The starting design was an 82-residue minibinder that lay with its strands against a sheet of the chemotaxis protein CheX from Oryzihumus. Its structures and rankings, like those of every variant, were computed, and no experiment supports them.

Target sequence: MTLDPKDLAEIEEIARDVWSSLLGLEITVAQAPDACPEEVATAVVTVSGDAHGVVGVQTSGAGARAMAAAMFMMGADEVGEAEVADALGELTNVVGGNVKGLLPGSNRLSLPTVLDGGVEDPRDLTRPPLAEVFLSCDGEPVLIALYALAAVPSAATPERILS

Starting design: VKIEYDFNEEDVEFNPELGISYELLVIFKRPGKKHNIAAAIEVKSKEELEEGIKEAEKVMKSIIKKFGDDIDFSVKAVPLQN

Here is the predicted structure of the unmutated complex.
């Protein structure tokens, strides 16, 4: 599974459309940060079928609370952990669904998984991400990443995935 | 090594007529590191779930061989959408 530089620009446009339509917020391209934020929130969805990968959306704790407040039209003092998880999950589902449309063939999307903390940078292991799009929303970092996973045959020895 | 499953094998329900299937998501965490996703294994039946769990165990053994045994694993059965 391979993405072109044109597909990275499409992921940026997906982000702009989703943040605007779902949250009523502007999001802009940013540079990769020198260091990971200490407090991060991440949700992932898998894409399975003719392609096999993971789409992840990661932001700061403050960014996650702000997007939950926007999504549910709540005050910041009303947003709890459940609202953050629901918002990040739904946001990642919508982003993942659009990114799935960029991938070849017929694919299905999993329900989202919300992780406590971030997903480790795969460049620290043996497999870099296929795409990383760094953005900023109201001064908080946002990362949209796509990782390839090897297909797993149902009755054969599947390839190992090291991440 | 700690291994947590978010499901009991007997409680996972499949519906072939509605196309209900799952991803077994194998997640691991090393001390001082963030989560990492080692595998996602699609399972479409109870038989495939049993085989998928065995495959997840092989993946976890491979990760332990590479990084040592001070690792927490989480295996989640995540529904696929239609």
């Amino acid at each position: 599974m391979t993405l072109d530089p044109k597909d990275l620009a499409e992921i940026e446009e997906i982000a702009r459309d989703v943040w605007s339509s779902l949250l009523g917020l502007e999001i802009t391209v940013a540079q990769a940060p020198d260091a990971c934020p200490e407090e991060v929130a991440t949700a992932v969805v898998t894409v399975s079928g003719d392609a096999h990968g993971v789409v992840g959306v990661q932001t700061s704790g403050a960014g996650a609370r702000a997007m939950a407040a926007a999504m549910f039209m709540m005050g910041a003092d009303e947003v709890g952990e459940a609202e953050v998880a629901d918002a990040l999950g739904e946001l990642t589902n919508v982003v993942g669904g659009n990114v799935k449309g960029l991938l070849p063939g017929s694919n299905r999307l999993s329900l989202p998984t919300v992780l406590d903390g971030g997903v480790e940078d795969p460049r620290d292991l043996t497999r870099p991400p296929l795409a990383e799009v760094f953005l900023s929303c109201d001064g908080e970092p946002v990362l949209i990443a796509l990782y390839a996973l090897a297909a797993v045959p149902s009755a054969a020895t599947p390839e190992r995935i090291l991440s | 090594v700690k291994i947590e499953y978010d499901f009991n094998e007997e409680d996972v329900e499949f519906n072939p007529e509605l196309g209900i299937s799952y991803e077994l998501l194998v997640i691991f965490k090393r001390p001082g590191k963030k989560h990492n996703i080692a595998a996602a294994i699609e399972v479409k039946s109870k038989e495939e779930l049993e085989e998928g769990i065995k495959e997840a165990e092989k993946v976890m053994k491979s990760i332990i061989k590479k990084f040592g045994d001070d690792i927490d694993f989480s295996v989640k059965a995540v529904p696929l959408q239609n």

At one end of the interface, binder P79 and Q81 paired through their backbones with target L111 and L109. At the other, binder H35 paired with target G118 and E120. In between, binder I37 rested on target V44 and V54, L25 lay against target T113, and E23 hydrogen-bonded to target S48 and H52.

The first step combined K34H and N36H, and predicted affinity was essentially unchanged. Histidine at loop position 34 still lay against target G118, V119 and E120, giving up only the contact with target C36. At position 36, in the third strand, histidine kept asparagine's hydrogen bond to target E120 but no longer reached target L125. Similar contacts gave a similar result, and the starting design remained the running best.

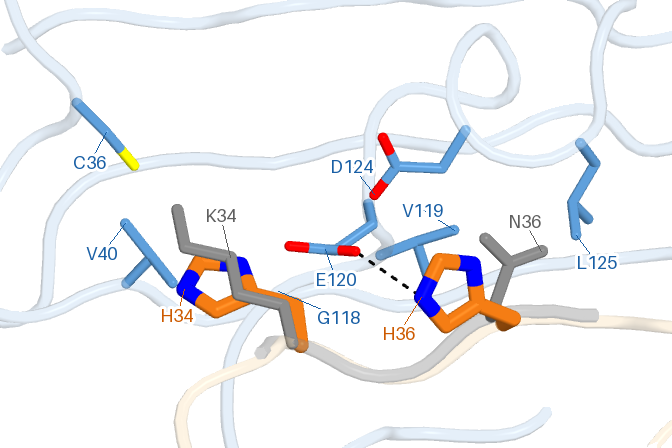
K34H and N36H near target G118, V119, E120 and L125, with old side chains in gray, new ones in orange and target residues in blue. Throughout, dashed lines are the polar contacts of just the one model drawn; the text counts only contacts that most of the models share.

With F28E, K34R and V78E together, the design ranked lower. Binder position 28 lost its faint contact with target L125, and arginine only grazed the loop where lysine had packed. In the fourth strand, V78 had rested on target L111, a greasy neighbor that glutamate scarcely met. The pose moved, and binder L25 left target T113. Lost nonpolar packing may explain the decline, though no single swap could be blamed.

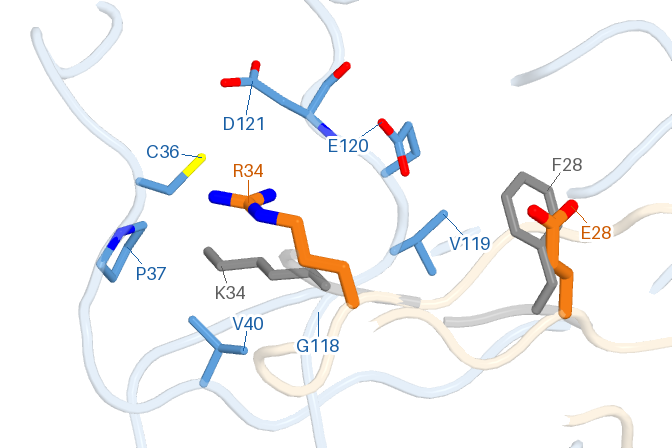
K34R and F28E beside target C36, G118, V119 and E120.

Next came K34G alone, and predicted affinity rose. The lysine had leaned on target C36 and G118 through E120, whereas glycine hardly reached G118 and E120. As the binder resettled, its H35 packed on target G117 and its E42 formed a salt bridge with target R108, although E23 stopped packing on target T46. Glycine allows backbone angles that other residues resist, which may have let the loop fit better. This became the running best.

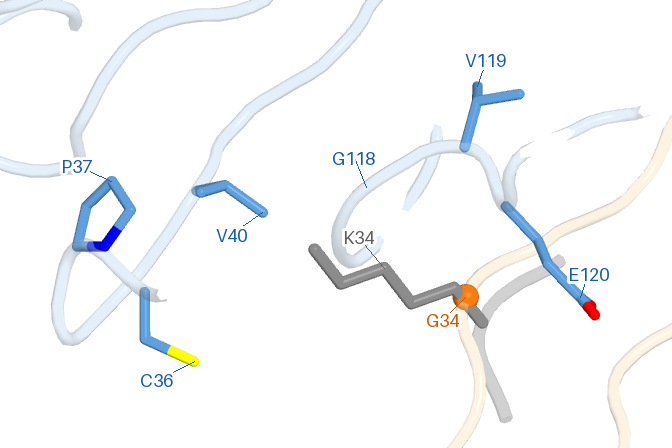
K34G next to target C36, G118, V119 and E120.

The swaps E23D, K65L and Q81I left the ranking about level. Aspartate preserved the hydrogen bonds to target T46 and S48, and helix position 65 had no lasting target contact with either side chain. Isoleucine at 81 gave up hydrogen bonds to target N93, R108 and S110, but kept the backbone pairing with L109 and the packing on L111. Those polar bonds may have been dispensable, or new packing in the shifted pose, such as binder I37 on target L149, may have compensated. The swaps were not kept.

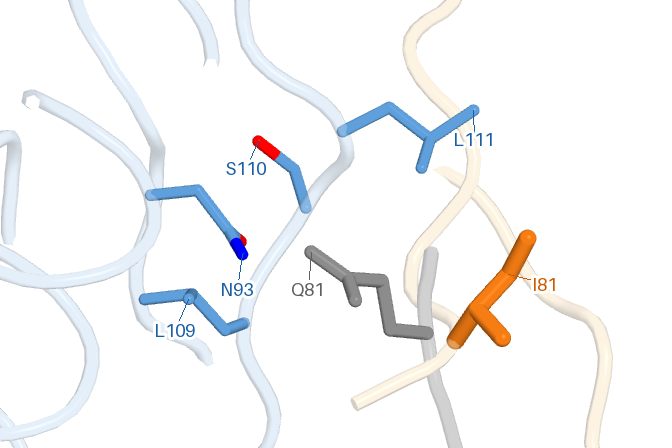
Q81I among target N93, L109, S110 and L111.

N36K was predicted to destabilize the complex. Like the asparagine before it, lysine packed on target L125, and it added a salt bridge to target E120 while the pose shifted. The contacts did not explain the loss. In general, though, a salt bridge can fail to repay the cost of shedding water and fixing a flexible side chain.

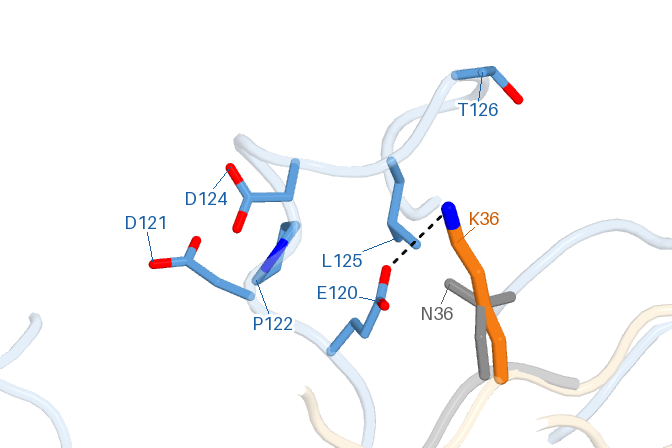
N36K near target E120, D124 and L125.

Pairing I27M with S62A made no clear difference to predicted affinity. In the second strand, methionine settled on target L115, which isoleucine had only brushed. In the helix, alanine met target I161, where serine had lacked a regular partner. The extra nonpolar contact was not enough to displace the running best.

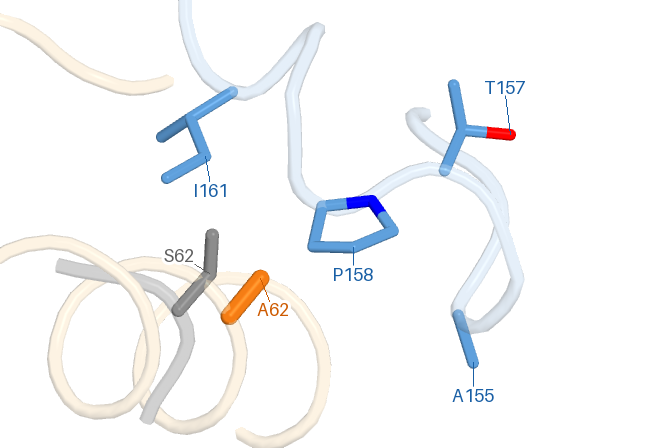
S62A near target P158 and I161.

Predicted affinity fell with K33I. Both side chains at this loop position lay against target E120, and the altered pose even added contacts, including binder I41 on target V152. Lysine's positive charge plausibly suited the acidic neighbor better than a branched hydrocarbon did, although the contacts alone showed no cause.

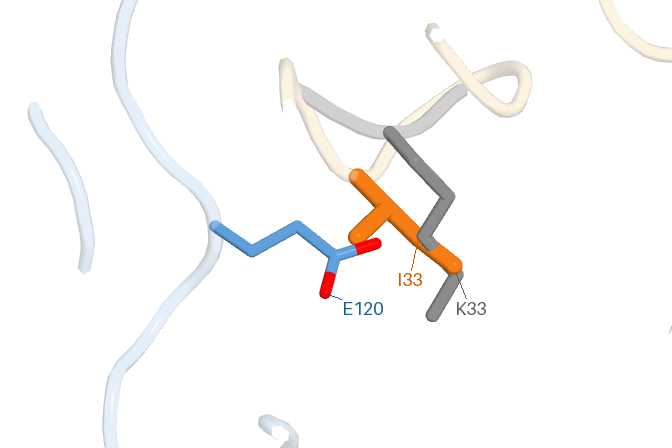
K33I beside target E120.

The design carrying I37M and K66E ranked higher. Methionine kept isoleucine's hold on target V44 and V54, and its backbone now paired with target G118 and E120, the partners H35 had at the start. In the helix, position 66 traded a hydrogen bond to the backbone of target D124 for packing on target L125. The binder shifted, bringing its I27 onto target L115 and its E23 against target T46 and H52, while K33 left target E120. An unbranched, pliable methionine may have eased the new pairing, but the two swaps were not tested apart. Both entered the running best.

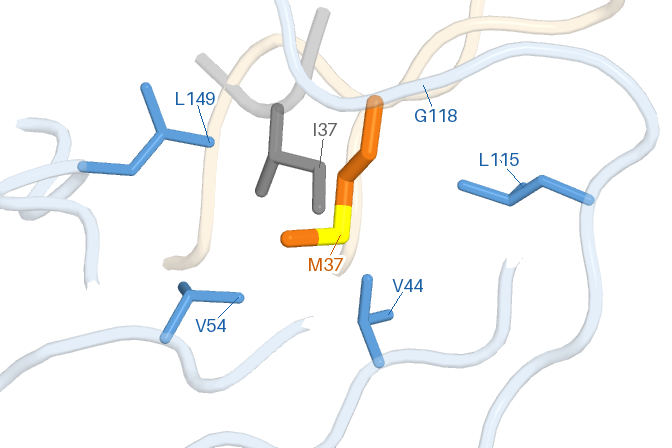
I37M among target V44, V54, L115 and G118.

After N36A, E42Y and V78N, predicted affinity was far lower. Alanine touched target E120 but could not supply asparagine's hydrogen bond to the backbone of target G118. Tyrosine packed on target H52, which glutamate had only skimmed, and binder E23 lost its bond to that histidine. Asparagine at 78 left target L111, as did binder Q81. For a second time a polar replacement for V78 accompanied a decline, though again alongside other swaps.

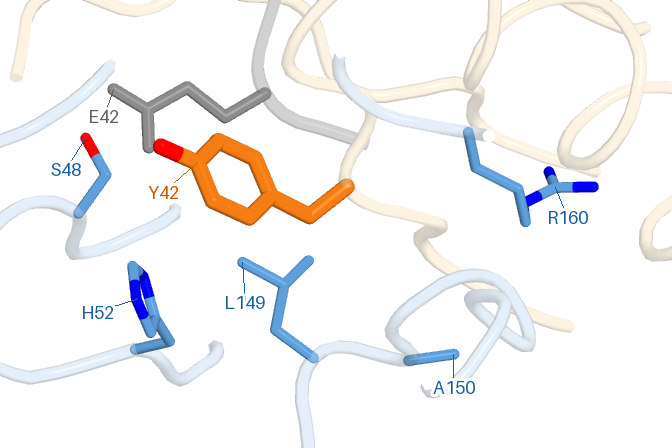
E42Y near target S48 and H52.

A38E, E66L and P79N together ranked far lower, and the binder could not be placed reliably. Beforehand, binder A38 had packed on target P122, E66 on target L125, and P79 on target L111, with which it also paired backbones. A charge in alanine's small space or the loss of proline's rigidity might have been responsible, but there were no trustworthy new contacts to judge by.

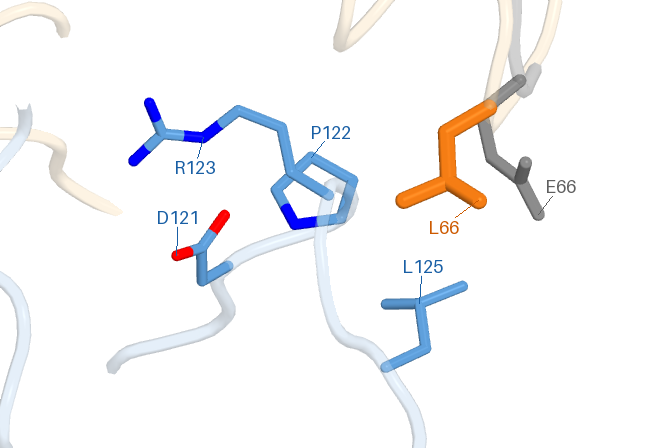
E66L, laid onto the earlier design's pose, near target P122, R123 and L125.

The single swap A40L lowered predicted affinity. Alanine in the third strand had sat in light contact with target T46, H52, V54, L149 and A150, and leucine pressed onto T46, V54 and L149. But the binder moved, regaining some loop contacts while its E23, L25 and I27 lost their respective holds on target H52, T113 and L115. The larger side chain seems to have wedged the neighboring strand away from the target.

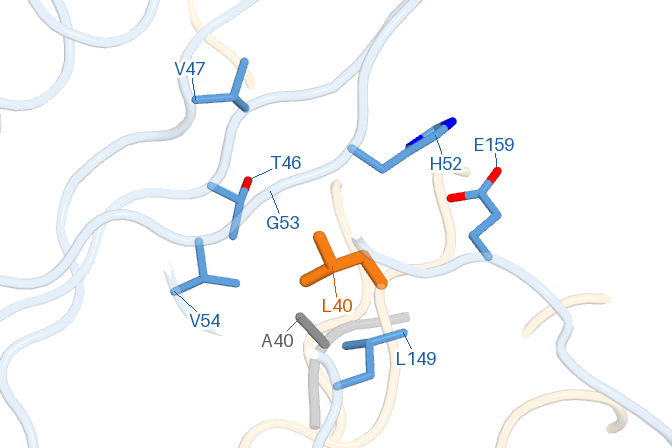
A40L among target T46, H52, V54 and L149.

With I27R and G34N, predicted affinity dropped sharply. Arginine still lay on target L115, but brought a charge to a nonpolar contact. Asparagine packed on target D116 and hydrogen-bonded to its backbone, where glycine had made only glancing contact, and binder Q81 recovered its bond to target N93. The added bonds did not account for the result; a poorly solvated charge, a stiffer loop, or both could have outweighed them.

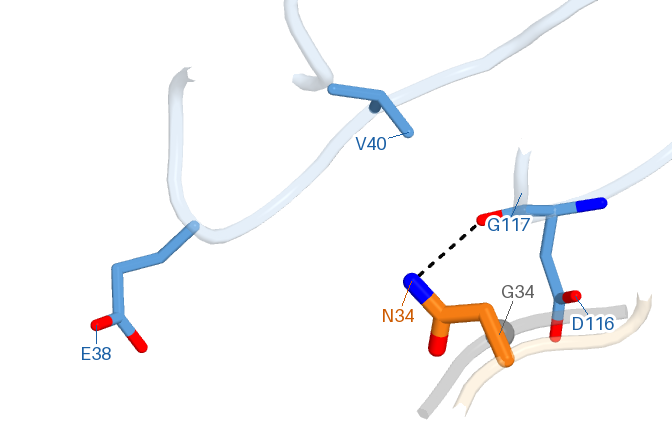
G34N beside target D116 and G117.

The combination of I27V, E42Q and Q81N ranked lower. Valine remained on target L115, and glutamine at 42 stayed as loosely placed by target S48 and H52 as glutamate had been. The shorter amide at 81 kept its backbone pairing with target L109 and gained a backbone bond to target R108, but no longer packed on target L111. Thinner coverage of the target's leucines was a possible cause.

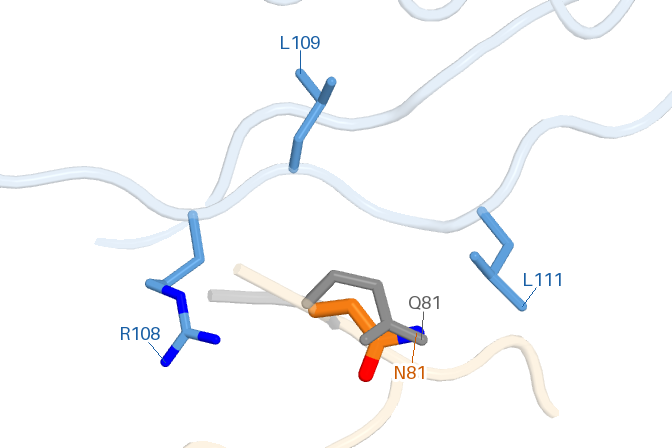
Q81N near target R108, L109 and L111.

R30F, E42D and E55D were together predicted to stabilize the complex. Loop position 30 exchanged a salt bridge with target E120 for packing on target P122, whose ring is a natural partner for an aromatic face. Aspartate at 42 hydrogen-bonded to target S48 as binder E23 released it. In the helix, aspartate at 55 kept contact with target V152 but not P153. Binder M37 also gained target V119, and I63 met target R123, while E66 left target L125. Closer packing along this target loop may have helped, though the credit could not be divided. All three swaps passed into the running best.

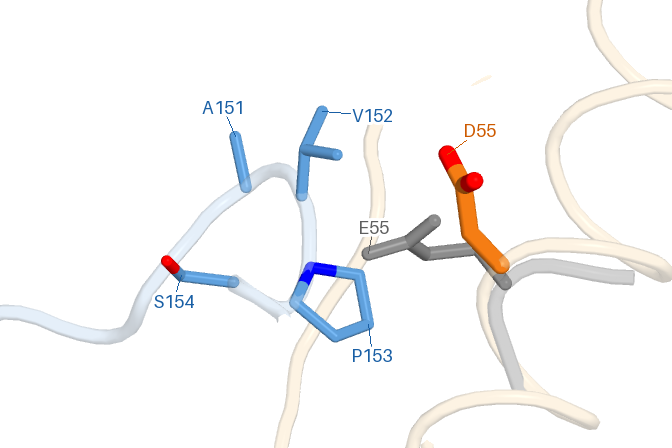
E55D beside target V152 and P153.

Predicted affinity fell steeply with L25Q and V59I. Glutamine replaced leucine's packing on target T113 with a hydrogen bond, and isoleucine in the helix made weaker contact with target R123 than valine had. Binder F67 reached that arginine, but M37 lost target V119. The polar bond may have been a poor substitute for nonpolar cover between the sheets, though V59I could also have contributed.

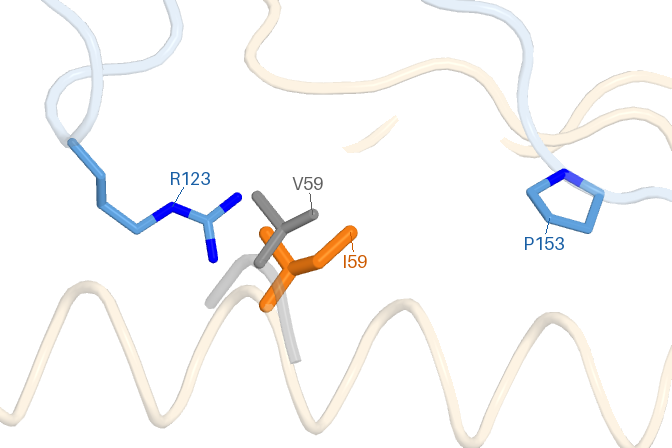
V59I near target R123 and P153.

The best design overall carried R30F, K34G, I37M, E42D, E55D and K66E. It ranked far higher than the start, and its interface was predicted with confidence.

Final design: VKIEYDFNEEDVEFNPELGISYELLVIFKFPGKGHNMAAAIDVKSKEELEEGIKDAEKVMKSIIKEFGDDIDFSVKAVPLQN

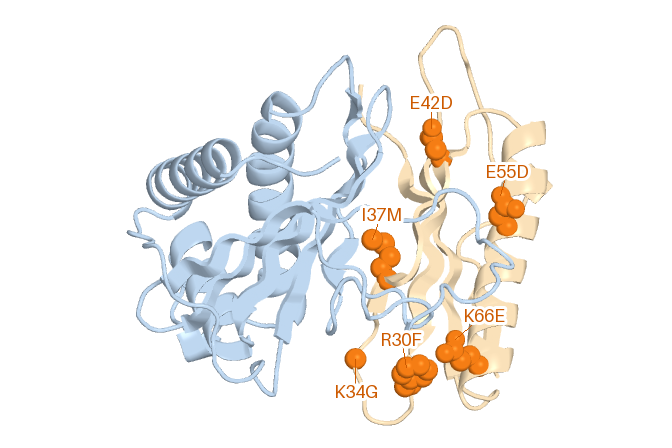
The whole final complex, with the target in pale blue, the binder in pale orange and side chains that differ from the start as orange spheres.

For this target, the predictions favored backbone pairing at both ends of the interface: binder P79 and Q81 with target L111 and L109, and binder H35 and M37 with the target loop from G117 to E120. They favored nonpolar side chains at binder positions 25, 27, 37 and 78, covering target T113, L115, V44, V54 and L111, with phenylalanine at 30 against target P122. Polar groups fitted at binder 23 and 42, facing target H52 and S48. Most of these preferences rested on combined swaps. The single swaps gave firmer guidance, favoring glycine over lysine at binder 34, alanine over leucine at 40, lysine over isoleucine at 33 and asparagine over lysine at 36. The changes to avoid, by these predictions, were extra bulk between the sheets and polar groups in place of nonpolar packing, even when they offered a new hydrogen bond.